Side-chain replacements in a nanobody against an ESAT-6-like protein

The target is an ESAT-6-like protein from Bacillales.

Target sequence: MVRIKITPEEMDQASNKFKQAQQESEQLTQQLNSLMQTMQAEWEGMQSNAFYQRYTERQNEMKSYIQMLGFVSEELSKISDNFRRADEAK

Starting nanobody, numbered sequentially along the chain: EVQLAESGGGLVEPGGSLRLSCAASGRSFYIILMGWGRQAPGKQRELVATISGSGKTSYVDSVKGRFTISRDNAKNTVYLQMNSLKPEDTAVYYCNAFVLTSDMELIFSWGQGTQVTVSS

Predicted structure:
Amino acid sequence: MVRIKITPEEMDQASNKFKQAQQESEQLTQQLNSLMQTMQAEWEGMQSNAFYQRYTERQNEMKSYIQMLGFVSEELSKISDNFRRADEAK
Amino acid sequence: EVQLAESGGGLVEPGGSLRLSCAASGRSFYIILMGWGRQAPGKQRELVATISGSGKTSYVDSVKGRFTISRDNAKNTVYLQMNSLKPEDTAVYYCNAFVLTSDMELIFSWGQGTQVTVSS
Repeated sequence: MVRIKITPEEMDQASNKFKQAQQESEQLTQQLNSLMQTMQAEWEGMQSNAFYQRYTERQNEMKSYIQMLGFVSEELSKISDNFRRADEAK
Repeated sequence: EVQLAESGGGLVEPGGSLRLSCAASGRSFYIILMGWGRQAPGKQRELVATISGSGKTSYVDSVKGRFTISRDNAKNTVYLQMNSLKPEDTAVYYCNAFVLTSDMELIFSWGQGTQVTVSS
């Protein structure tokens, strides 16, 4: 269990960091995929290689994790916006 | 405090179906995410399916088309409908939740897990 005390301002900052982490993870994943495609094109038998197969499994796991980062960013932003609207309505 | 209670695991034949449930209870909180992970013997825990507070869903590729995550907002309960089960789905399935409490604390928790075994 992880427990963190947070303010509305820190929530906005966290939302931005989760979005940035999502974008950076997507970029790194694309770079690694391009490298792996280049290696596959030049290395006969690479598709049966244990390292290549583990990499492919990791990439599938990473896709859902990267999407989760975006979900967290979006929800934190919505919560922070709700606090702002409540203050403005007063 | 947020408490997670899983149920619905069991033994099933390949091709069969199971429905897992996870109830989140405690004081007032906003659900940021709820979802399911699984851990097979000798492997790391992996995320399986996630549902956001707004109802957006995500699945790991190996279960897409076979598993469906859903939520009952009135009960703070998420479900994982698992169809077309395969031996490789055998694992302990853990519910997880990421919430914001009324005391402005972010809490991320895992449940105790429920065993799913797929064998003939």

All structures and outcomes here are computed predictions about the interface, not measurements.

1. The first design is Gly53Pro+Met104Val+Phe108Ile. In the nanobody's CDR2, Gly53 grazes target Glu75. In CDR3, Met104 and Phe108 pair backbone to backbone with target Ile6 and Val2, and Met104 also lies against target Thr7, Pro8 and Phe83. The design ranks far worse than the start, which remains the running best. No reliable pose emerges. Proline or the beta-branched side chains may strain the loops, but their effects cannot be separated.

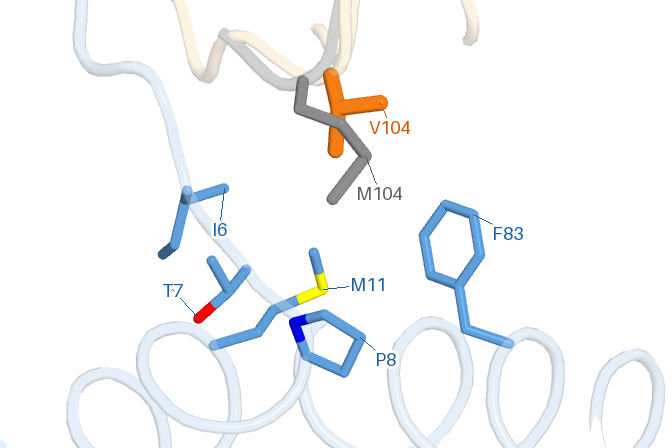
Met104Val beside target Ile6, Thr7, Pro8, Met11 and Phe83, with the old side chain gray, the new one orange and target residues blue. In every panel, a dashed line is a polar contact in that particular model; the description keeps to bonds found in a majority of the models.

2. Tyr30Asp+Ile32Gln+Glu105Leu changes CDR1 and CDR3. Tyr30 rests on target Ile79, Ile32 rests on target Val72 and Glu75, and Glu105 touches target Lys5 and forms a salt bridge with target Arg3. This comes out far behind in the prediction and cannot be placed confidently. Making hydrophobic contacts polar and removing a charge pair could both contribute.

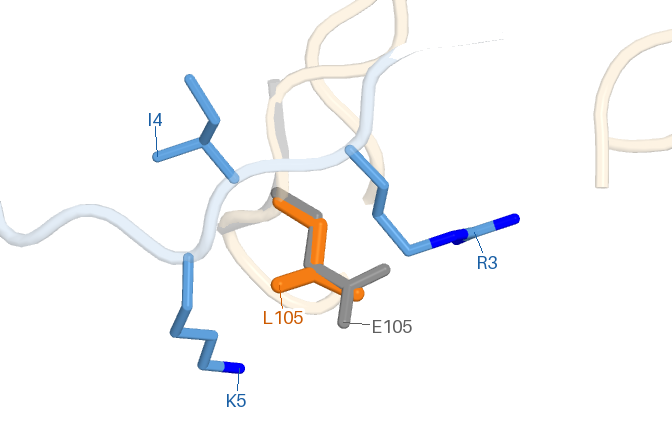
Glu105Leu, overlaid on the earlier pose, with target Arg3, Ile4 and Lys5.

3. Ile32Pro alters only the CDR1 residue that meets target Val72 and Glu75. It is expected to reduce affinity, and its pose is uncertain. Proline has less reach than isoleucine and restricts the backbone, so it probably fits this helical surface less well.

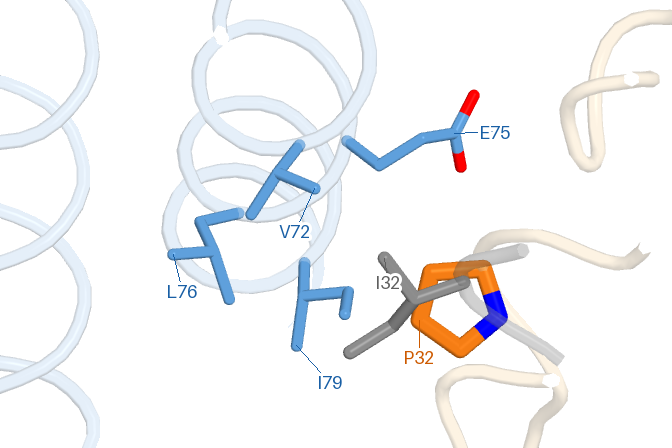
Ile32Pro with target Val72, Glu75, Leu76 and Ile79.

4. Ser52Leu replaces a small CDR2 residue sitting against target Phe71 and Glu75. The design ranks far worse. With no dependable pose to inspect, a plausible reading is that leucine is too bulky here and puts a nonpolar group beside a carboxylate.

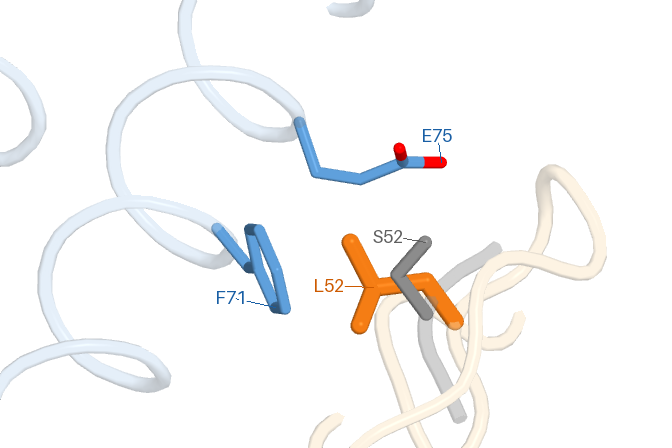
Ser52Leu with target Phe71 and Glu75.

5. Ile32Tyr puts an aromatic ring at the contact with target Val72 and Glu75. In the prediction it falls far behind, without a convincing bound arrangement. Since proline also loses ground, the site seems to prefer isoleucine's intermediate size and aliphatic shape.

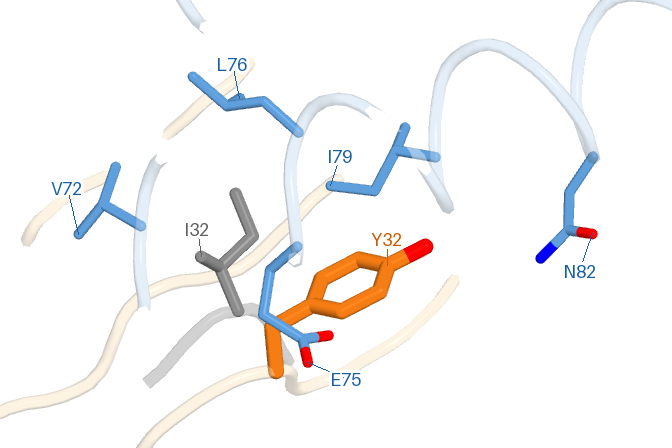
Ile32Tyr with target Val72, Glu75, Leu76, Ile79 and Asn82.

6. Ser109Trp enlarges a CDR3 residue that only brushes target Met1. It ranks better and becomes the running best. Trp109 now lies against that methionine, and the broad indole probably helps by covering its nonpolar side chain. Elsewhere, binder Ser54 gains a hydrogen bond to target Lys78 and binder Lys56 packs against target Glu74, while binder Asp61 leaves target Asn60.

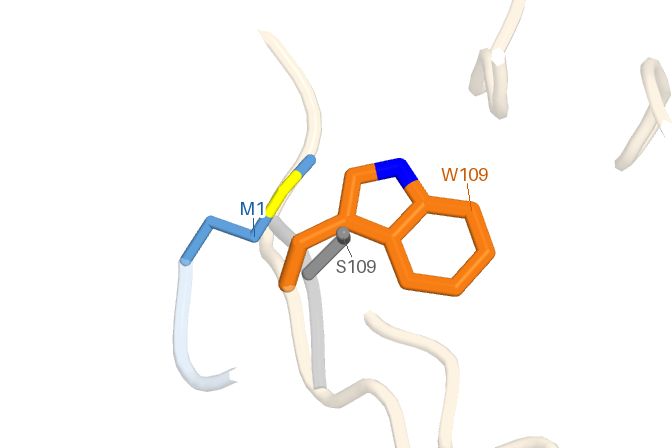
Ser109Trp with target Met1.

7. Ser58Leu replaces a CDR2 serine that hydrogen bonds to target Gln67 and touches target Phe71. The ranking is about the same, so the replacement is not kept. Leucine spreads across target Ser64, Gln67, Met68 and Phe71, but the hydrogen bond goes, as does a salt bridge between binder Asp61 and target Lys63. Gains and losses may cancel.

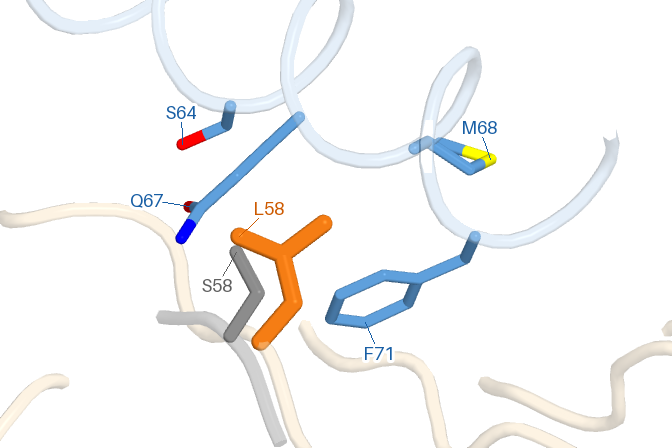
Ser58Leu with target Ser64, Gln67, Met68 and Phe71.

8. Ile31Val trims a CDR1 residue that has no persistent contact with the target. Predicted affinity is essentially unchanged, and Ile31 stays. Valine makes no lasting contact either, which likely explains why this conservative replacement matters so little.

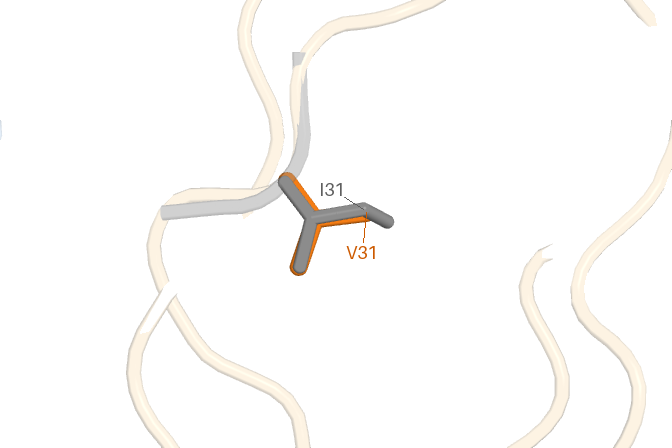
Ile31Val, with no target residue near enough to draw.

9. Next is Ser58Arg+Met104Glu+Leu106Val. Ser58 hydrogen bonds to target Gln67, Met104 contacts target Thr7, Pro8 and Phe83, and Leu106 pairs with the backbone of target Ile4 while resting on target Ile6. The design comes out far behind the running best, with no trustworthy predicted pose. A charge in Met104's largely nonpolar surroundings is one suspect, though nothing isolates it.

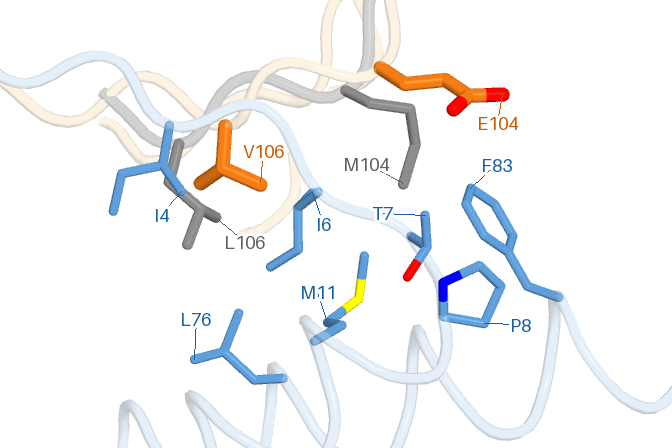
Met104Glu+Leu106Val with target Ile4, Ile6, Pro8, Met11, Leu76 and Phe83.

10. Met104Asp+Glu105Trp+Trp109Leu stays within CDR3, where the old residues respectively touch target Pro8 and Phe83, pair with the charge of target Arg3, and cover target Met1. It is expected to reduce affinity greatly. Asp104 keeps the backbone bond to target Ile6 but trades methionine's packing for contact with target Lys5. Trp105 lies along target Arg3, Ile4 and Lys5 without a salt bridge, and Leu109 still reaches target Met1. Backbone pairing apparently cannot make up for the lost side-chain interactions.

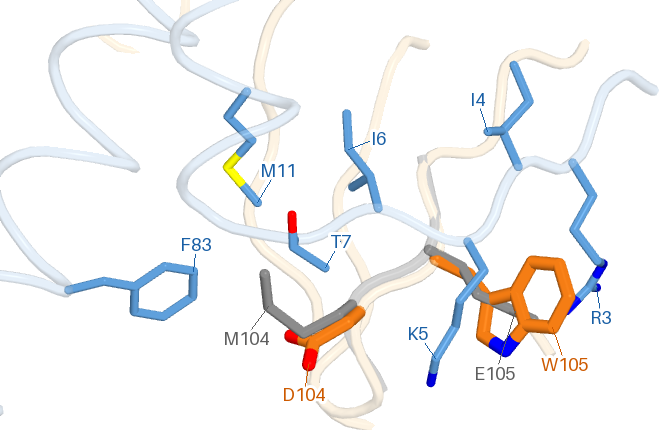
Met104Asp+Glu105Trp with target Arg3, Ile4, Lys5, Ile6 and Phe83.

11. In Tyr30His+Leu33His+Lys56Asp, the outgoing Tyr30 touches target Ile79 and hydrogen bonds to target Glu75. Leu33 meets target Val72, and Lys56 lies over target Phe71 while forming a salt bridge with target Glu74. The design ranks worse. Both histidines keep those packing partners, but the hydrogen bond disappears and Asp56 puts a negative charge near target Glu74. That repulsion plausibly accounts for part of the loss.

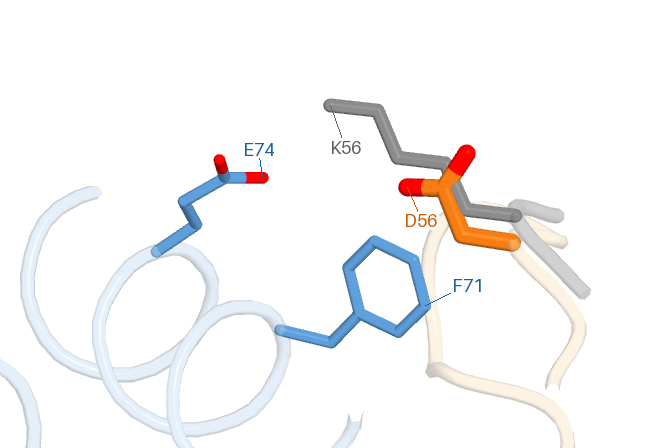
Lys56Asp with target Phe71 and Glu74.

12. Tyr59Thr shrinks a CDR2 residue that just skims target Ser64. It comes out level in the prediction and is not carried forward. Threonine makes the same marginal contact, suggesting that the ring contributes little to the interface.

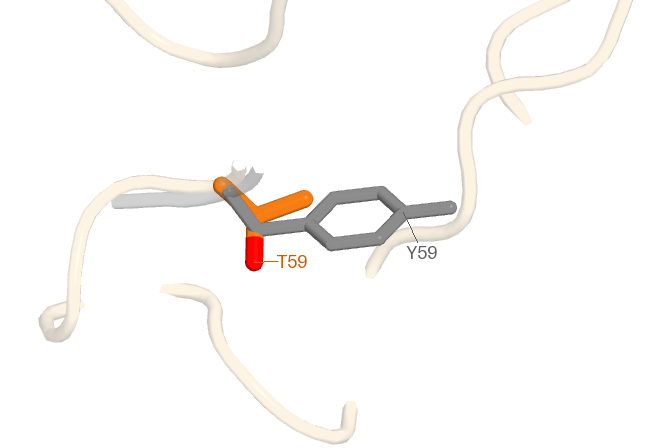
Tyr59Thr, with no target residue within drawing distance.

13. Leu106Arg changes the CDR3 residue that pairs with the backbone of target Ile4 and leans on target Ile6. It ranks far worse, and the nanobody's placement becomes uncertain. The likely problem is a long, charged side chain pointing into a hydrophobic part of the target.

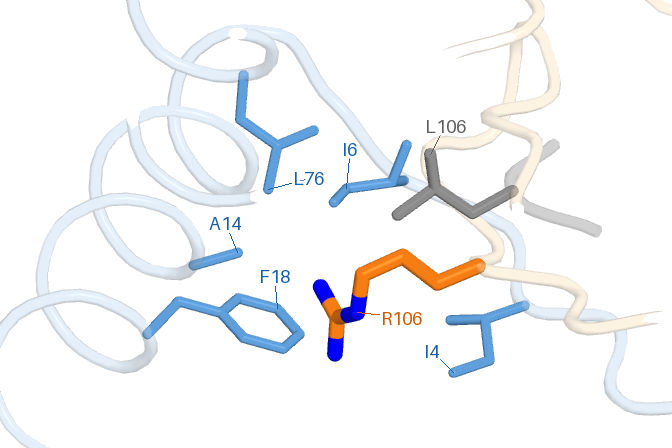
Leu106Arg, overlaid on the earlier pose, with target Ile4, Ile6, Ala14, Phe18 and Leu76.

14. Thr57Ile+Ser58Leu+Leu100Val spans CDR2 and CDR3. Thr57 grazes target Gln67 and Phe71, Ser58 contacts both and hydrogen bonds to the glutamine, and Leu100 sits on target Met11 and Ile79. The design comes out ahead in the prediction and becomes the running best. Ile57 remains peripheral, Leu58 covers target Ser64, Gln67, Met68 and Phe71, and Val100 meets target Ile79 and Phe83. Binder Tyr30 gives up its hydrogen bond but gains target Asn82 and Phe83. Because Ser58Leu alone is neutral, the gain probably needs at least one of the other replacements, perhaps through repacking around target Phe83.

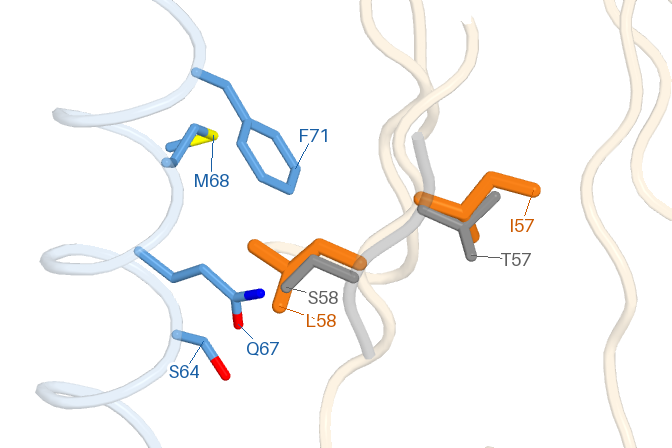
Thr57Ile+Ser58Leu with target Ser64, Gln67, Met68 and Phe71.

15. Leu58Ser+Val100Phe+Trp109Ser restores two serines and enlarges position 100. Beforehand, Leu58 covers the patch around target Met68, Val100 touches target Ile79 and Phe83, and Trp109 covers target Met1. The combination is expected to reduce affinity sharply. Ser58 regains its hydrogen bond but covers less surface, Ser109 hardly reaches the target, and Phe100 adds target Met11. Losing tryptophan's earlier benefit probably matters, and phenylalanine may also crowd its site.

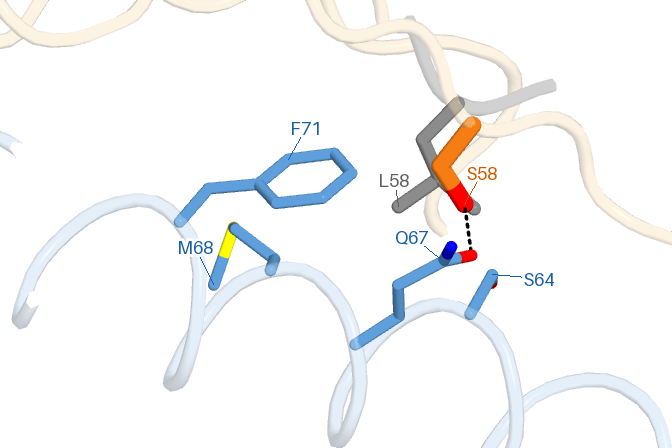
Leu58Ser with target Ser64, Gln67, Met68 and Phe71.

16. Tyr30Gly+Leu33Tyr+Leu106Val alters Tyr30, which lies on target Ile79, Asn82 and Phe83; Leu33, on target Met68, Phe71 and Val72; and Leu106, on target Ile6. It ranks worse. Gly30 scarcely contacts the target, although binder Phe29 takes over that patch, and Tyr33 loses target Phe71. Val106 retains both backbone pairing and packing, so the contacts point tentatively toward the CDR1 replacements.

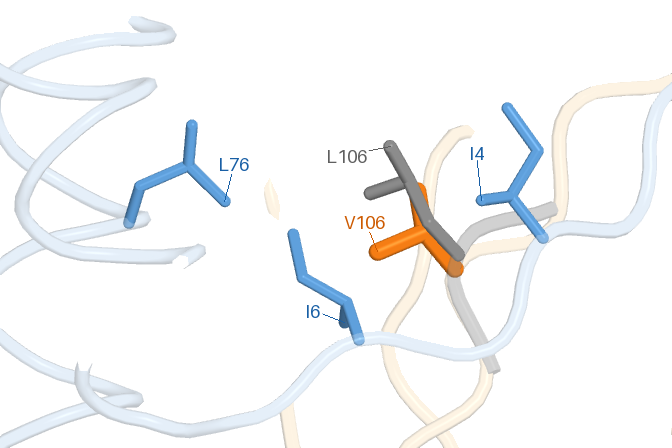
Leu106Val with target Ile4, Ile6 and Leu76.

17. Phe98Leu replaces a CDR3 ring resting on target Val72. Expected affinity hardly moves, and Phe98 is retained. Leucine reaches the same valine, while binder Ile32 picks up target Ile79. Either hydrophobic side chain seems adequate at position 98.

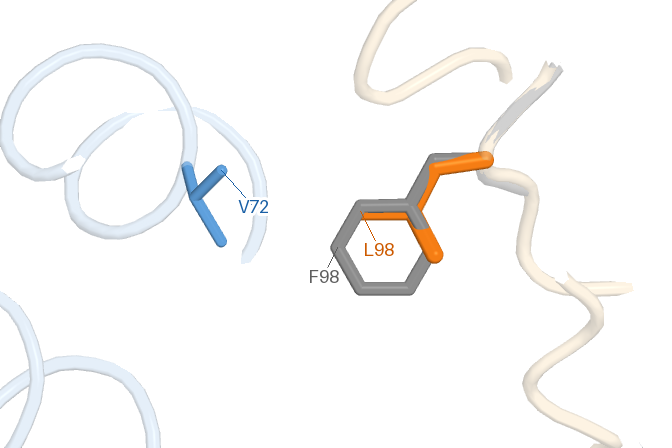
Phe98Leu with target Val72.

18. Ile32Lys+Gly53Tyr+Ser54Tyr surrounds target Glu75. Ile32 packs against it and target Val72 and Leu76, Gly53 brushes it, and Ser54 hydrogen bonds to it through both backbone and side chain. The prediction puts this design far behind, with no reliable pose. Burying lysine, adding bulky rings and removing the serine hydroxyl could each be responsible.

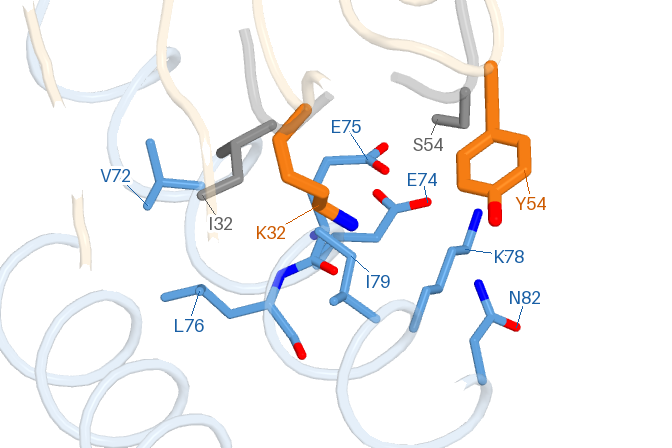
Ile32Lys+Ser54Tyr, overlaid on the earlier pose, with target Val72, Glu74, Glu75, Leu76, Lys78 and Ile79.

The overall best is design 14, which carries Thr57Ile+Ser58Leu+Leu100Val+Ser109Trp. It ranks far better than the start, and its predicted interface is moderately confident.

Final sequence: EVQLAESGGGLVEPGGSLRLSCAASGRSFYIILMGWGRQAPGKQRELVATISGSGKILYVDSVKGRFTISRDNAKNTVYLQMNSLKPEDTAVYYCNAFVVTSDMELIFWWGQGTQVTVSS

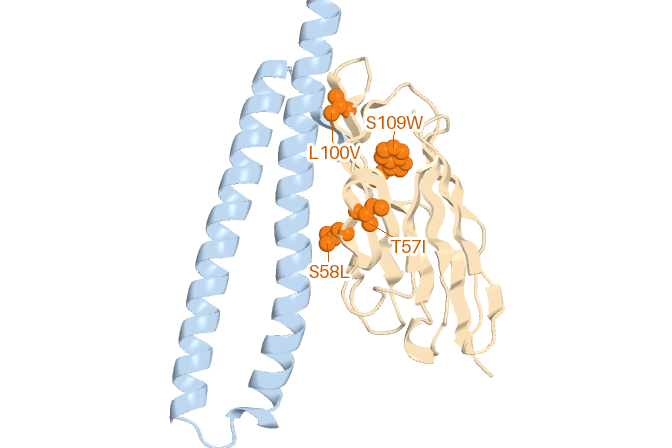
The final complex, with the target pale blue, the nanobody pale orange and side chains that differ from the start as orange spheres.

The predictions favor a binder that pairs with the target's N-terminal strand while covering its helical surface. Along the strand, binder positions 104, 106 and 108 supply backbone hydrogen bonds. The preferred side chains are hydrophobic Met104 and Leu106, acidic Glu105 opposite target Arg3, and large Trp109 over target Met1. Single replacements support the choices at 106 and 109, whereas the evidence for 104 and 105 comes from combinations.

On the helical surface, the predictions favor aliphatic residues at binder positions 32 and 33, a ring at 30, and either phenylalanine or leucine at 98. Ile57, Leu58 and Val100 are favored as a group. Small, polar Ser52 and Ser54 suit target Glu75, and Lys56 complements target Glu74. Binder positions 31 and 59 tolerate the replacements tried.

The clearest things to avoid in the binder are proline or tyrosine at 32, leucine at 52 and arginine at 106. Combined replacements also argue, less directly, against acids at 56 or 104 and bulky rings at 53 and 54.